Substitutions in a minibinder directed at a Veillonella class I SAM-dependent methyltransferase

A loop methionine, flanked by helices that presented alanine, leucine and lysine side chains, marked the site addressed on this class I SAM-dependent methyltransferase from Veillonella. None of the binders described here was made or assayed, and all structures and effects on binding were computed predictions.

Target sequence: MKARPMMDRLEAVFDIVPHAESIADIGTDHGYLAVELIVRGKAKRVIAGDVHKGPLESAKSYVTSRGLSNVIDCRLGDGLQVTKKGELNGAICCGMGGFLMRDIVENGPEPLEFYVLQPQNGQAELRQYMVEKGYRIVKEIIMKDMGKMYTAFVAVRSDCVDTYGDNASYSIHSDDALYDTLPKTSILWSVGALLAKEKPALWNEYVDFLIYQRQCALDGMTVELSHTEKYKQLQHEIDELASLR

Starting binder sequence: SSMSAEELGRRLKEEAAKSGEVDKKDLMAIAVFQPPEGQVSRENAEIIAEFLKQRAEENPEAYGPLLRIVEEYLS

Structure prediction before any mutation:
């Protein structure tokens, strides 16, 4: 059975996944990423989890059609609760809200060595949570898929940074404490401090999108609302984002 | 209101889908005033209501139901 191509979003996530013995793909998207993790050598074993039977059965069918049922285990359940202490090096969560991802990490059986996270919202709060729990954010990316922009990041448990600091797609020295000294009020928790430092190829388009969101909200407010603290806050954020370009 | 920001957002998206005439940019703009968890502040909910009032003047069939959901939240 021939491999099916992954969406551009999943390919970009794949590129930043650390090499490890065992990795979970939580909220698996038809098993595409799980299969690629094995076939392309990022992992030797994968747990593909989902709370919904339909997507999980689709993933199981694809895994079986690729002859990989012996190394990819599809499990129905809530987040990382489908796993046991000692089973995993890390986990991947894509396409969820940031507070759901926080709960998945918090309610898992153990703090994993790394997480690869693509939150749809709550990015600042999720970044702050990971750092507060003793993780180092070591890589961030911007990606575009079917006209939509996404971000993702890799968080490594601080005692494992030397293990995962050299990856095929990136090398990040563990001495960079960029987030450790970042005031909690900084917009960089929302934007991505590593993204602002690297300014990758999609950087300007990403910043323009963040500005556009805020401008759409401001454009809908009346003149009388232009005196509110929220209006002033949004204008200030637009100015900050413009300065980051 | 005891409704969470997440529930308010869900109700607005579901109601908007019924008519098919609510601009996705308007839903994106409204989301700027909603926190990712917890409650929408009274100030932000009033901003959302005013935003929707303007749109409902132009398309009451599409935006009127959304405005009513936010007014319920405010009451």
């Amino acid at each position: 059975m021939k491999a099916r191509p992954m969406m551009d979003r999943l390919e970009a996530v794949f590129d930043i996944v650390p090499h490890a013995e065992s990795i979970a793909d939580i909220g698996t998207d038809h098993g595409y990423l799980a299969v690629e993790l094995i076939v392309r050598g990022k992992a030797k074993r994968v747990i593909a989890g989902d709370v919904h039977k339909g997507p999980l059965e689709s993933a199981k069918s694809y895994v079986t059609s690729r002859g990989l049922s012996n190394v990819i285990d599809c499990r129905l359940g809530d987040g990382l609760q489908v796993t046991k202490k000692g089973e995993l090096n890390g986990a991947i969560c894509c396409g969820m809200g940031g507070f759901l991802m926080r709960d998945i990490v918090e309610n898992g059986p153990e703090p994993l060595e790394f997480y690869v996270l693509q939150p749809q919202n709550g990015q600042a709060e999720l970044r702050q949570y990971m750092v507060e729990k003793g993780y180092r954010i070591v890589k961030e990316i911007i990606m575009k898929d079917m006209g939509k922009m996404y971000t993702a990041f890799v968080a490594v448990r601080s005692d494992c940074v030397d293990t995962y600091g050299d990856n095929a797609s990136y090398s990040i020295h563990s001495d960079d404490a960029l987030y450790d000294t970042l005031p909690k009020t900084s917009i960089l928790w929302s934007v991505g401090a590593l993204l602002a430092k690297e300014k990758p190829a999609l950087w300007n388009e990403y910043v323009d999108f963040l500005i556009y969101q805020r401008q759409c909200a401001l454009d809908g407010m009346t003149v009388e609302l232009s005196h509110t603290e929220k209006y002033k806050q949004l204008q200030h954020e637009i100015d900050e984002l413009a300065s980051l370009r | 209101s005891s409704m969470s920001a997440e529930e308010l957002g869900r109700r607005l998206k579901e109601e908007a889908a019924k008519s098919g005439e609510v601009d996705k940019k308007d839903l994106m703009a409204i989301a700027v005033f909603q926190p990712p968890e917890g409650q929408v502040s009274r100030e932000n909910a009033e901003i959302i209501a005013e935003f929707l009032k303007q749109r409902a003047e132009e398309n009451p069939e599409a935006y009127g139901p959304l405005l009513r959901i936010v007014e319920e939240y405010l009451s």

Each round altered the best design so far, termed the incumbent, and was judged against it. Residues numbered up to 75 belonged to the binder, and all higher numbers to the target.

(1) The first round combined M28Y in binder helix 2 with I47E in helix 3. M28 had rested against target F209, Y212 and Q213, and I47 against M221, L225 and K230. The pair was predicted to be damaging. The variant could not be placed reliably on the target, perhaps because a carboxylate suited the largely nonpolar surroundings of I47 poorly, although the bulkier tyrosine may have contributed.

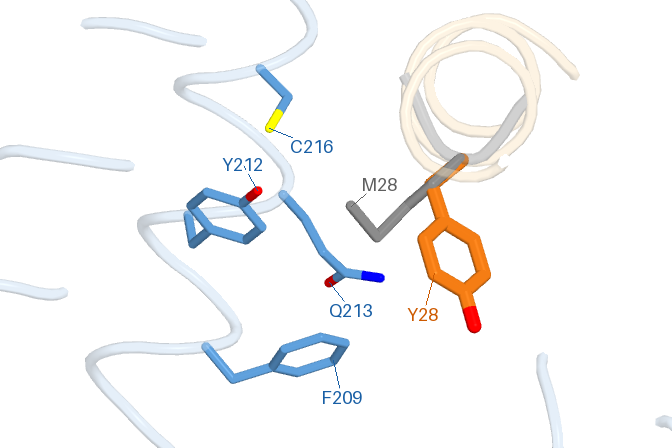
M28Y laid onto the incumbent's pose, with the old side chain in gray, the new one in orange and target F209, Y212, Q213 and C216 in blue. The close-ups each come from a single predicted structure, whose polar contacts are dashed; the text goes by what most predictions agree on, which may be fewer bonds.

(2) I47E was next paired with E6K in helix 1, where the native glutamate had touched target F99. The prediction was of a severely damaging change, with no dependable binding geometry. Since I47E was common to rounds 1 and 2, the larger loss suggested that E6K was a more costly partner than M28Y.

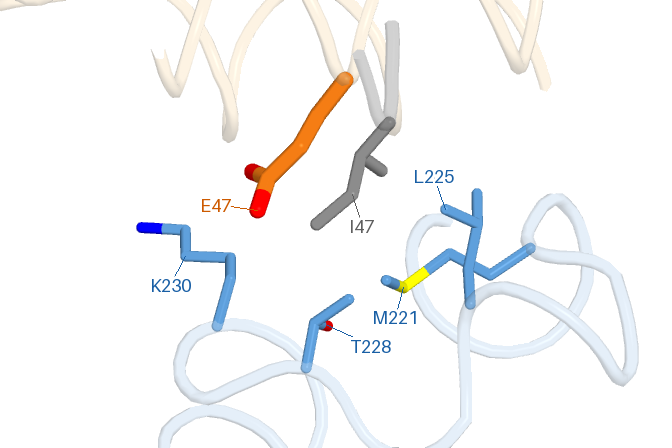
I47E beside target M221, L225, T228 and K230.

(3) E6I and E43I replaced two glutamates, the first adjoining target F99 and the second only grazing T228, E229 and K230. Together they were predicted to be strongly damaging, and the binder's position became uncertain. The modest original contacts did not explain so large an effect.

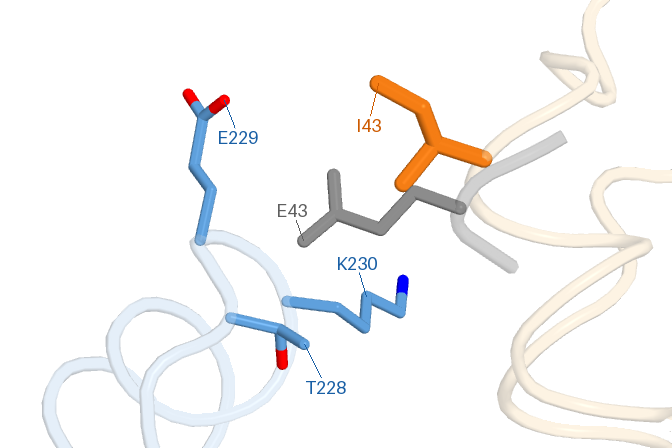
E43I near target T228, E229 and K230.

(4) V32L and F33D altered neighbors in helix 2. Both original residues had contacted target A217 and L234, and F33 also reached M221 and K230. This combination was predicted to be highly damaging. No credible complex emerged, plausibly because aspartate put a charge where an aromatic ring had covered nonpolar surface; the effect of the leucine could not be separated.

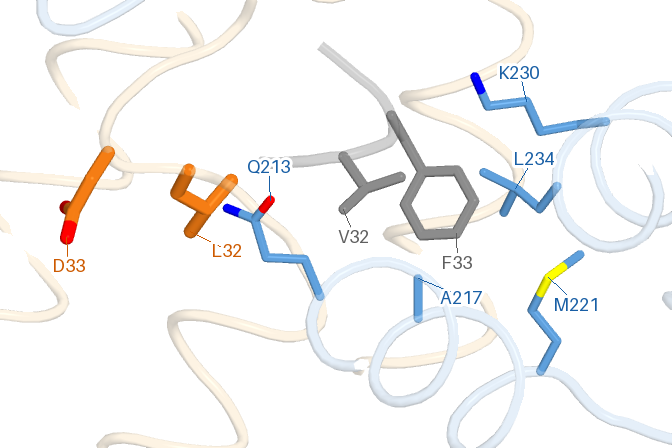
V32L and F33D laid onto the incumbent's pose, with target Q213, A217, M221, K230 and L234.

(5) M28I changed the methionine lying on target F209, Y212 and Q213, while Q54R changed the glutamine beside T222. The substitutions were predicted to be tolerated, with no appreciable gain, so the starting design remained the incumbent. I28 met Q213 and C216, and R54 stayed against T222. Contact between position 28 and the target's aromatic rings therefore appeared dispensable.

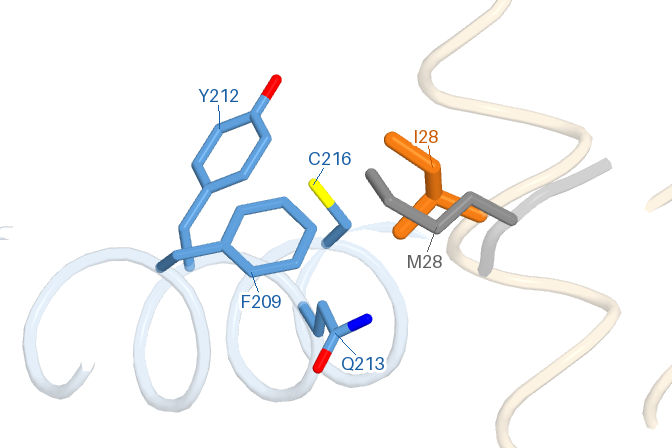
M28I with target F209, Y212, Q213 and C216.

(6) In helix 3, I47Y replaced the isoleucine set against target M221, L225 and K230, and E50A shortened a glutamate that leaned on L225. A damaging effect was predicted, and no trustworthy pose was obtained. The tyrosine may have been too large for its site, or alanine too small to cover L225.

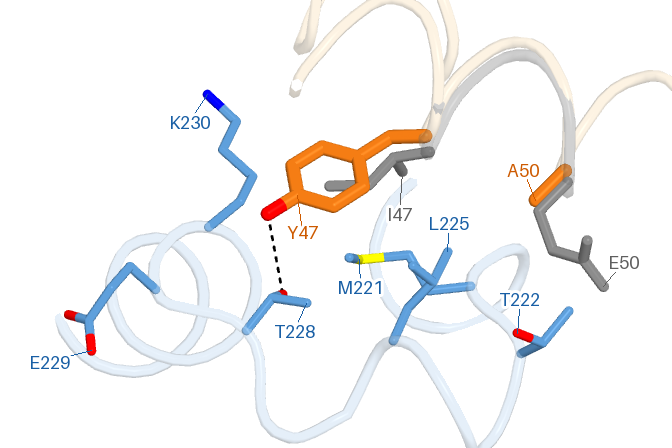
I47Y and E50A among target M221, T222, L225, T228, E229 and K230.

(7) D26Q altered a helix 2 residue with no persistent target contact, and P36S a loop proline next to target G122. The change was predicted to be very damaging, leaving the binding mode unresolved. Proline restricts the backbone, so serine may have altered the loop's conformation, but an indirect effect of D26Q was not excluded.

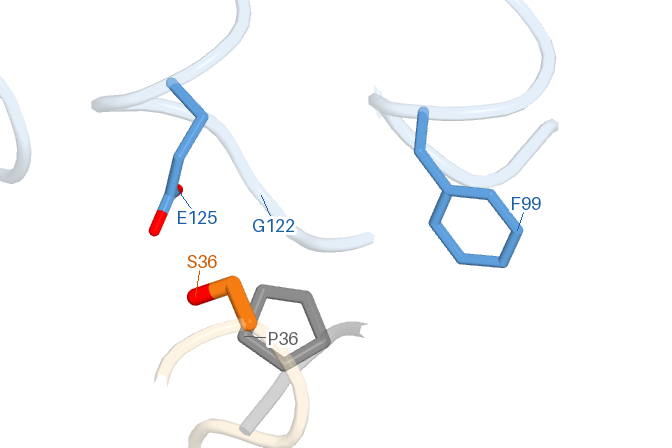
P36S laid onto the incumbent's pose, near target F99, G122 and E125.

(8) F33D was combined with E50K, changing the ring that spanned target A217, M221, K230 and L234 and the glutamate beside L225. These substitutions were predicted to be severely damaging. As in round 4, the binder found no reliable placement, which implicated the shared F33D without isolating it.

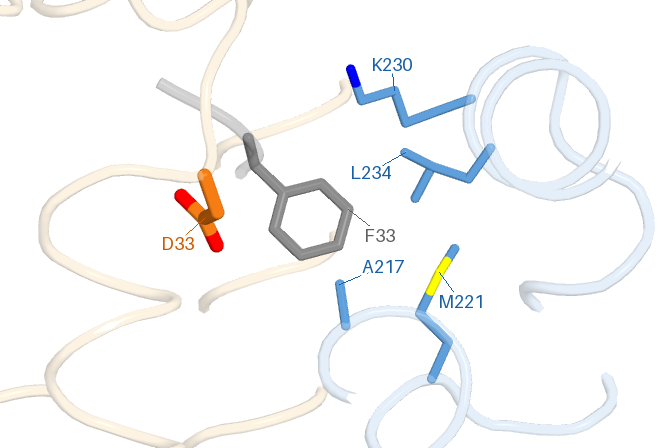
F33D laid onto the incumbent's pose, with target A217, M221, K230 and L234.

(9) N44D and Q54H were made in helix 3, where N44 had only brushed target K230 and Q54 had lain against T222. The pair was predicted to be strongly advantageous, and both were carried forward in a new incumbent. D44 remained in marginal contact with K230, and H54 lightly touched E224. The binder shifted, so that K25 formed a salt bridge with target D219, M28 moved from F209 and Y212 to C216, and A29 left A217. Attraction between D44 and K230 may have helped, as may the new salt bridge, but neither substitution could be credited alone.

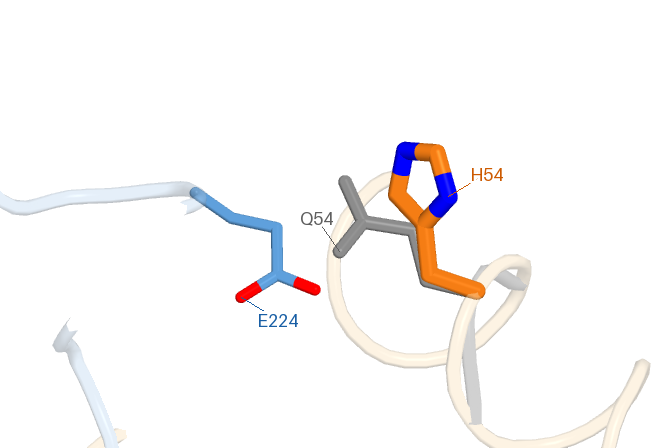
Q54H near target E224, with the previous binder laid onto the new pose.

(10) K25L replaced the lysine that touched target C216 and paired with D219. It came with F33Q, at the ring that now lay on M221, L225, T228 and K230. The outcome was predicted to be highly damaging, and no well-defined complex was found. Loss of the ion pair, loss of aromatic cover over M221, or both could have been responsible.

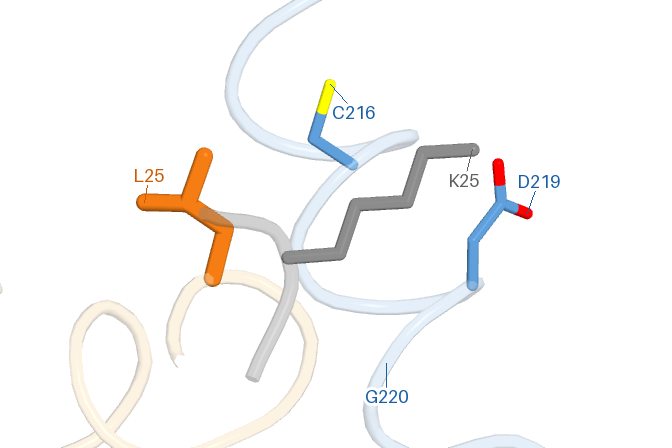
K25L laid onto the incumbent's pose, with target C216, D219 and G220.

(11) K25N altered the same lysine, while E37D shortened a loop glutamate that rested on target F99 and formed a salt bridge with R102. This was predicted to be strongly damaging. In a shifted pose, N25 lay against Y212 and C216 and hydrogen-bonded to Y212, whereas D37 scarcely reached F99. Binder A29 and V32 gained contact with A217, while M28 lost C216 and A217. The new hydrogen bond probably did not compensate for the missing salt bridges.

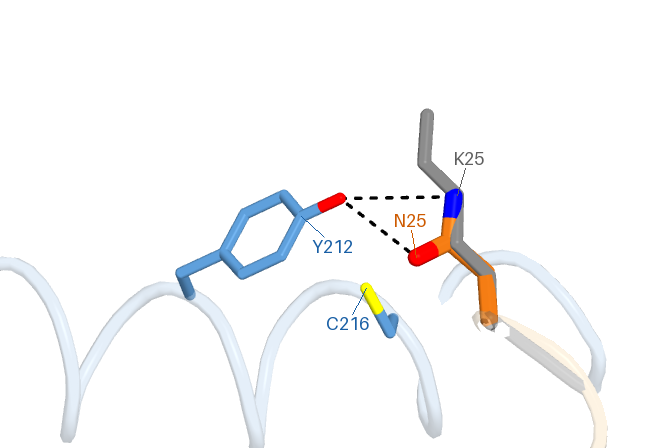
K25N with target Y212 and C216, the previous binder being laid onto the new pose.

(12) F51I replaced a ring lying on target G220 and L225, and H54Q restored glutamine where histidine had skimmed E224. The substitutions were predicted to be advantageous, and the variant, which retained D44, became the incumbent. I51 sat against G220 and M221, and Q54 hydrogen-bonded to T222. The pose moved again, bringing A29 onto C216 and A217 and V32 onto Q213, while the bridge from K25 to D219 was lost. That bridge thus seemed inessential, and the gain may have reflected a better fit of isoleucine, the hydrogen bond, or both.

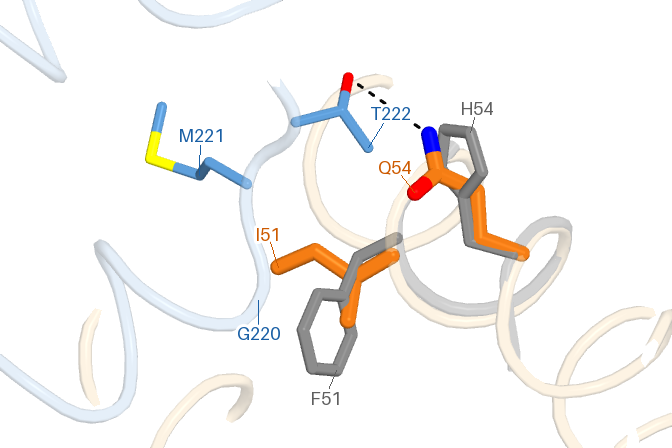
F51I and H54Q with target G220, M221 and T222, the previous binder being laid onto the new pose.

(13) S4T, in the N-terminal loop, and A17K, in helix 1, changed residues that made no lasting contact with the target. They were predicted to be tolerated, with essentially no change, and were not retained. Neither new side chain engaged the target, which probably accounted for the neutral result.

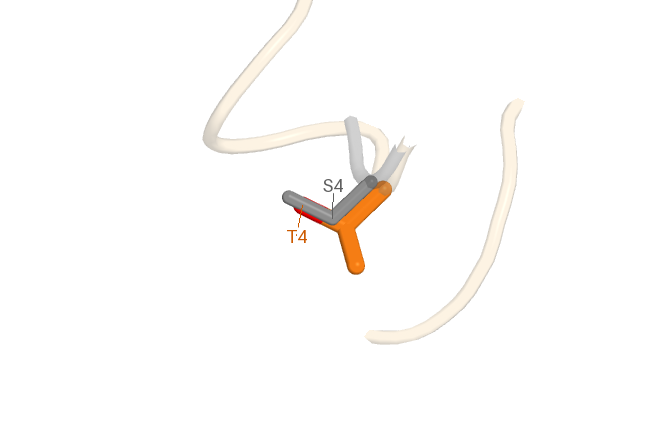
S4T, with no target residue near enough to be drawn.

(14) E37D shortened the glutamate that touched target F99 and paired with R102, and D44E lengthened the aspartate that by now formed a salt bridge with K230. Although charge was conserved, the pair was predicted to be severely damaging. E44 kept its bridge, whereas D37 touched F99 but no longer paired with R102. As in round 11, aspartate appeared too short to reach the arginine, though a cost from D44E remained possible.

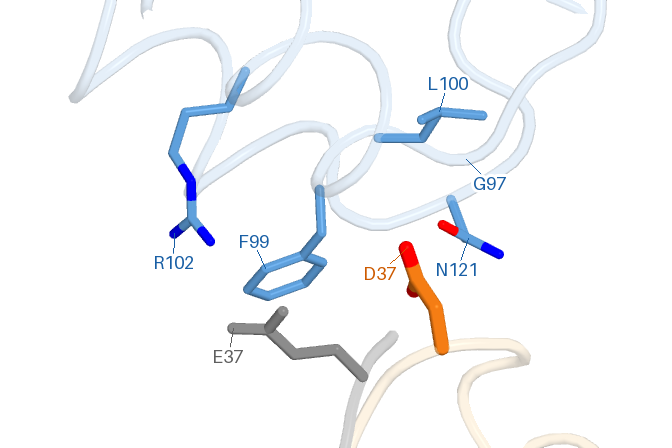
E37D with target G97, F99, L100, R102 and N121.

(15) E37A, at the partner of target R102, was combined with I47M, at the isoleucine then touching M221 and K230. A strongly damaging effect was predicted. A37 retained only the F99 contact, M47 lay on L225, T228 and K230 but not M221, and binder M28 gained Y212. The missing R102 salt bridge was again a likely cause, possibly compounded by the departure from M221.

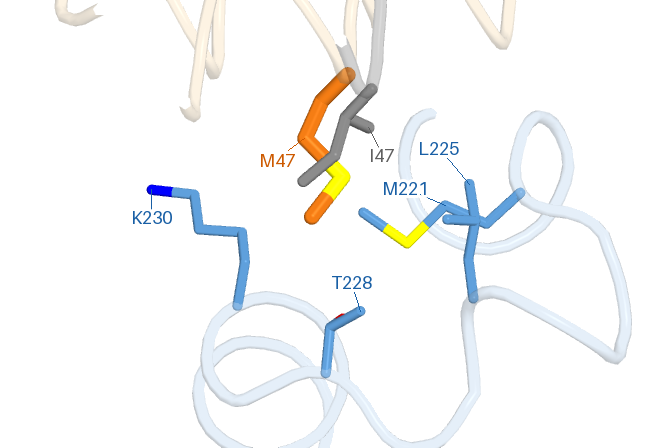
I47M with target M221, L225, T228 and K230.

(16) Q34L and P36G both fell in the loop after helix 2. Q34 had no stable target partner, while P36 contacted F99, N121 and G122. The changes were predicted to be tolerated, and the incumbent was kept. L34 stayed clear of the target, G36 only grazed F99, and binder E50 no longer lay close to the like-charged E224. Either the proline's contacts mattered little or relief of that repulsion offset their loss, so round 7 could not be read as a strict need for proline.

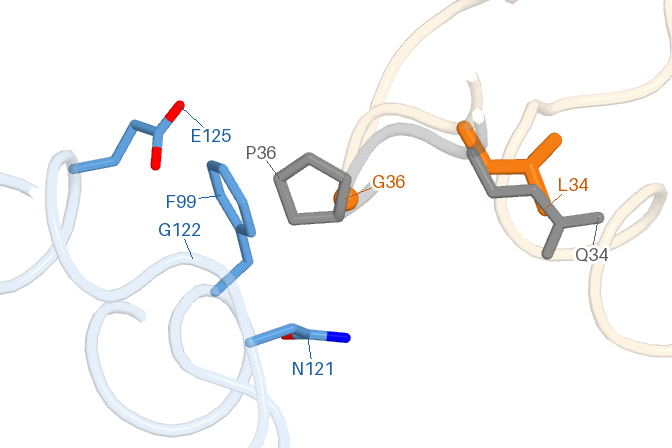
P36G and Q34L with target F99, N121, G122 and E125.

(17) D44Q replaced the aspartate paired with target K230, and I47W the isoleucine against M221 and K230. The combination was predicted to be very damaging, and the variant had no dependable pose. Glutamine could not form the salt bridge, but the starting design had adopted a pose with neutral N44, so crowding by tryptophan probably contributed.

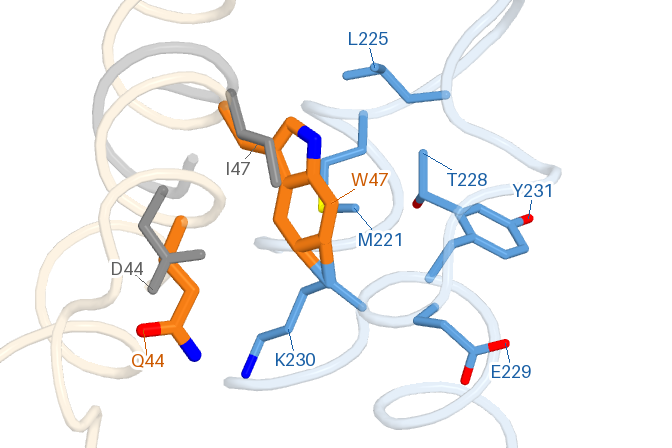
I47W and D44Q with target M221, L225, T228, E229, K230 and Y231.

(18) P36S changed the proline on target F99, N121 and G122, and I51F restored phenylalanine where isoleucine had met G220 and M221. The result was predicted to be highly damaging. S36 made only glancing contact with F99 and E125, and F51 touched G220 alone; binder I47 also lost M221, and A29 lost C216. The larger ring may have held the binder away from M221, although serine at position 36 had also accompanied a large loss in round 7.

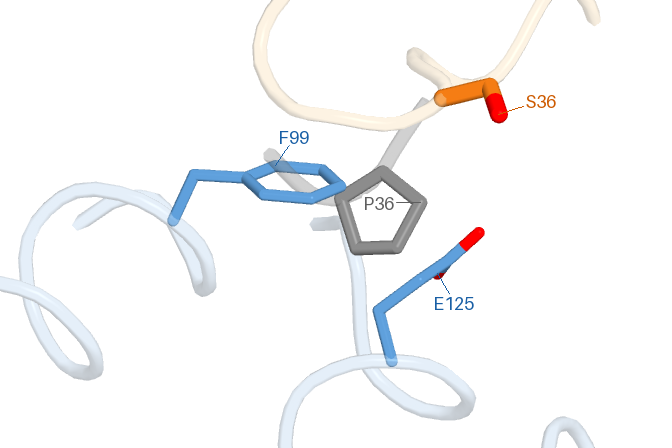
P36S near target F99 and E125, with the previous binder laid onto the new pose.

The best design overall was that of round 12. It differed from the start only by N44D and F51I, which together were predicted to be strongly advantageous, and its interface was modelled with confidence.

Final binder sequence: SSMSAEELGRRLKEEAAKSGEVDKKDLMAIAVFQPPEGQVSREDAEIIAEILKQRAEENPEAYGPLLRIVEEYLS

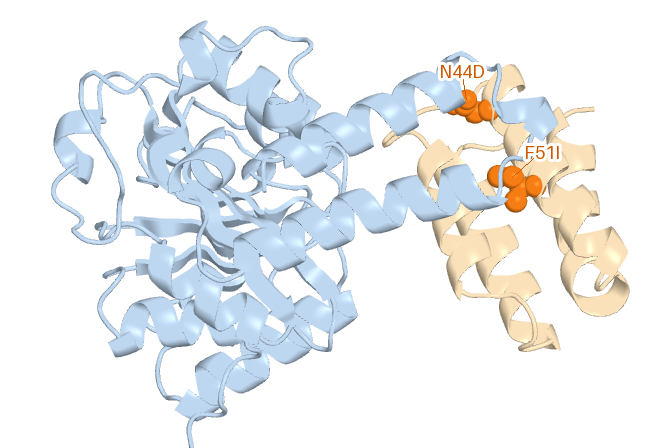
The final complex, with the target in pale blue, the binder in pale orange and the substituted side chains D44 and I51 as orange spheres.

The predictions favored a nonpolar core over target A217, G220, M221 and L234, supplied by binder A29, V32, an aromatic F33 and the branched aliphatic I47 and I51. Around it they favored a glutamate at position 37, long enough to reach target R102, an aspartate at 44 facing K230, and a glutamine at 54 able to hydrogen-bond to T222. Position 54 nevertheless accepted other residues, as did 28 and the noncontacting 4, 17 and 34. Because substitutions always came in pairs, the preferences at single positions remained inferences. With that caveat, the predictions argued against polar or charged residues at 33, shorter side chains at 37, serine at 36, replacement of E6, and charged or bulky aromatic residues at 47, where even methionine gave up the contact with target M221.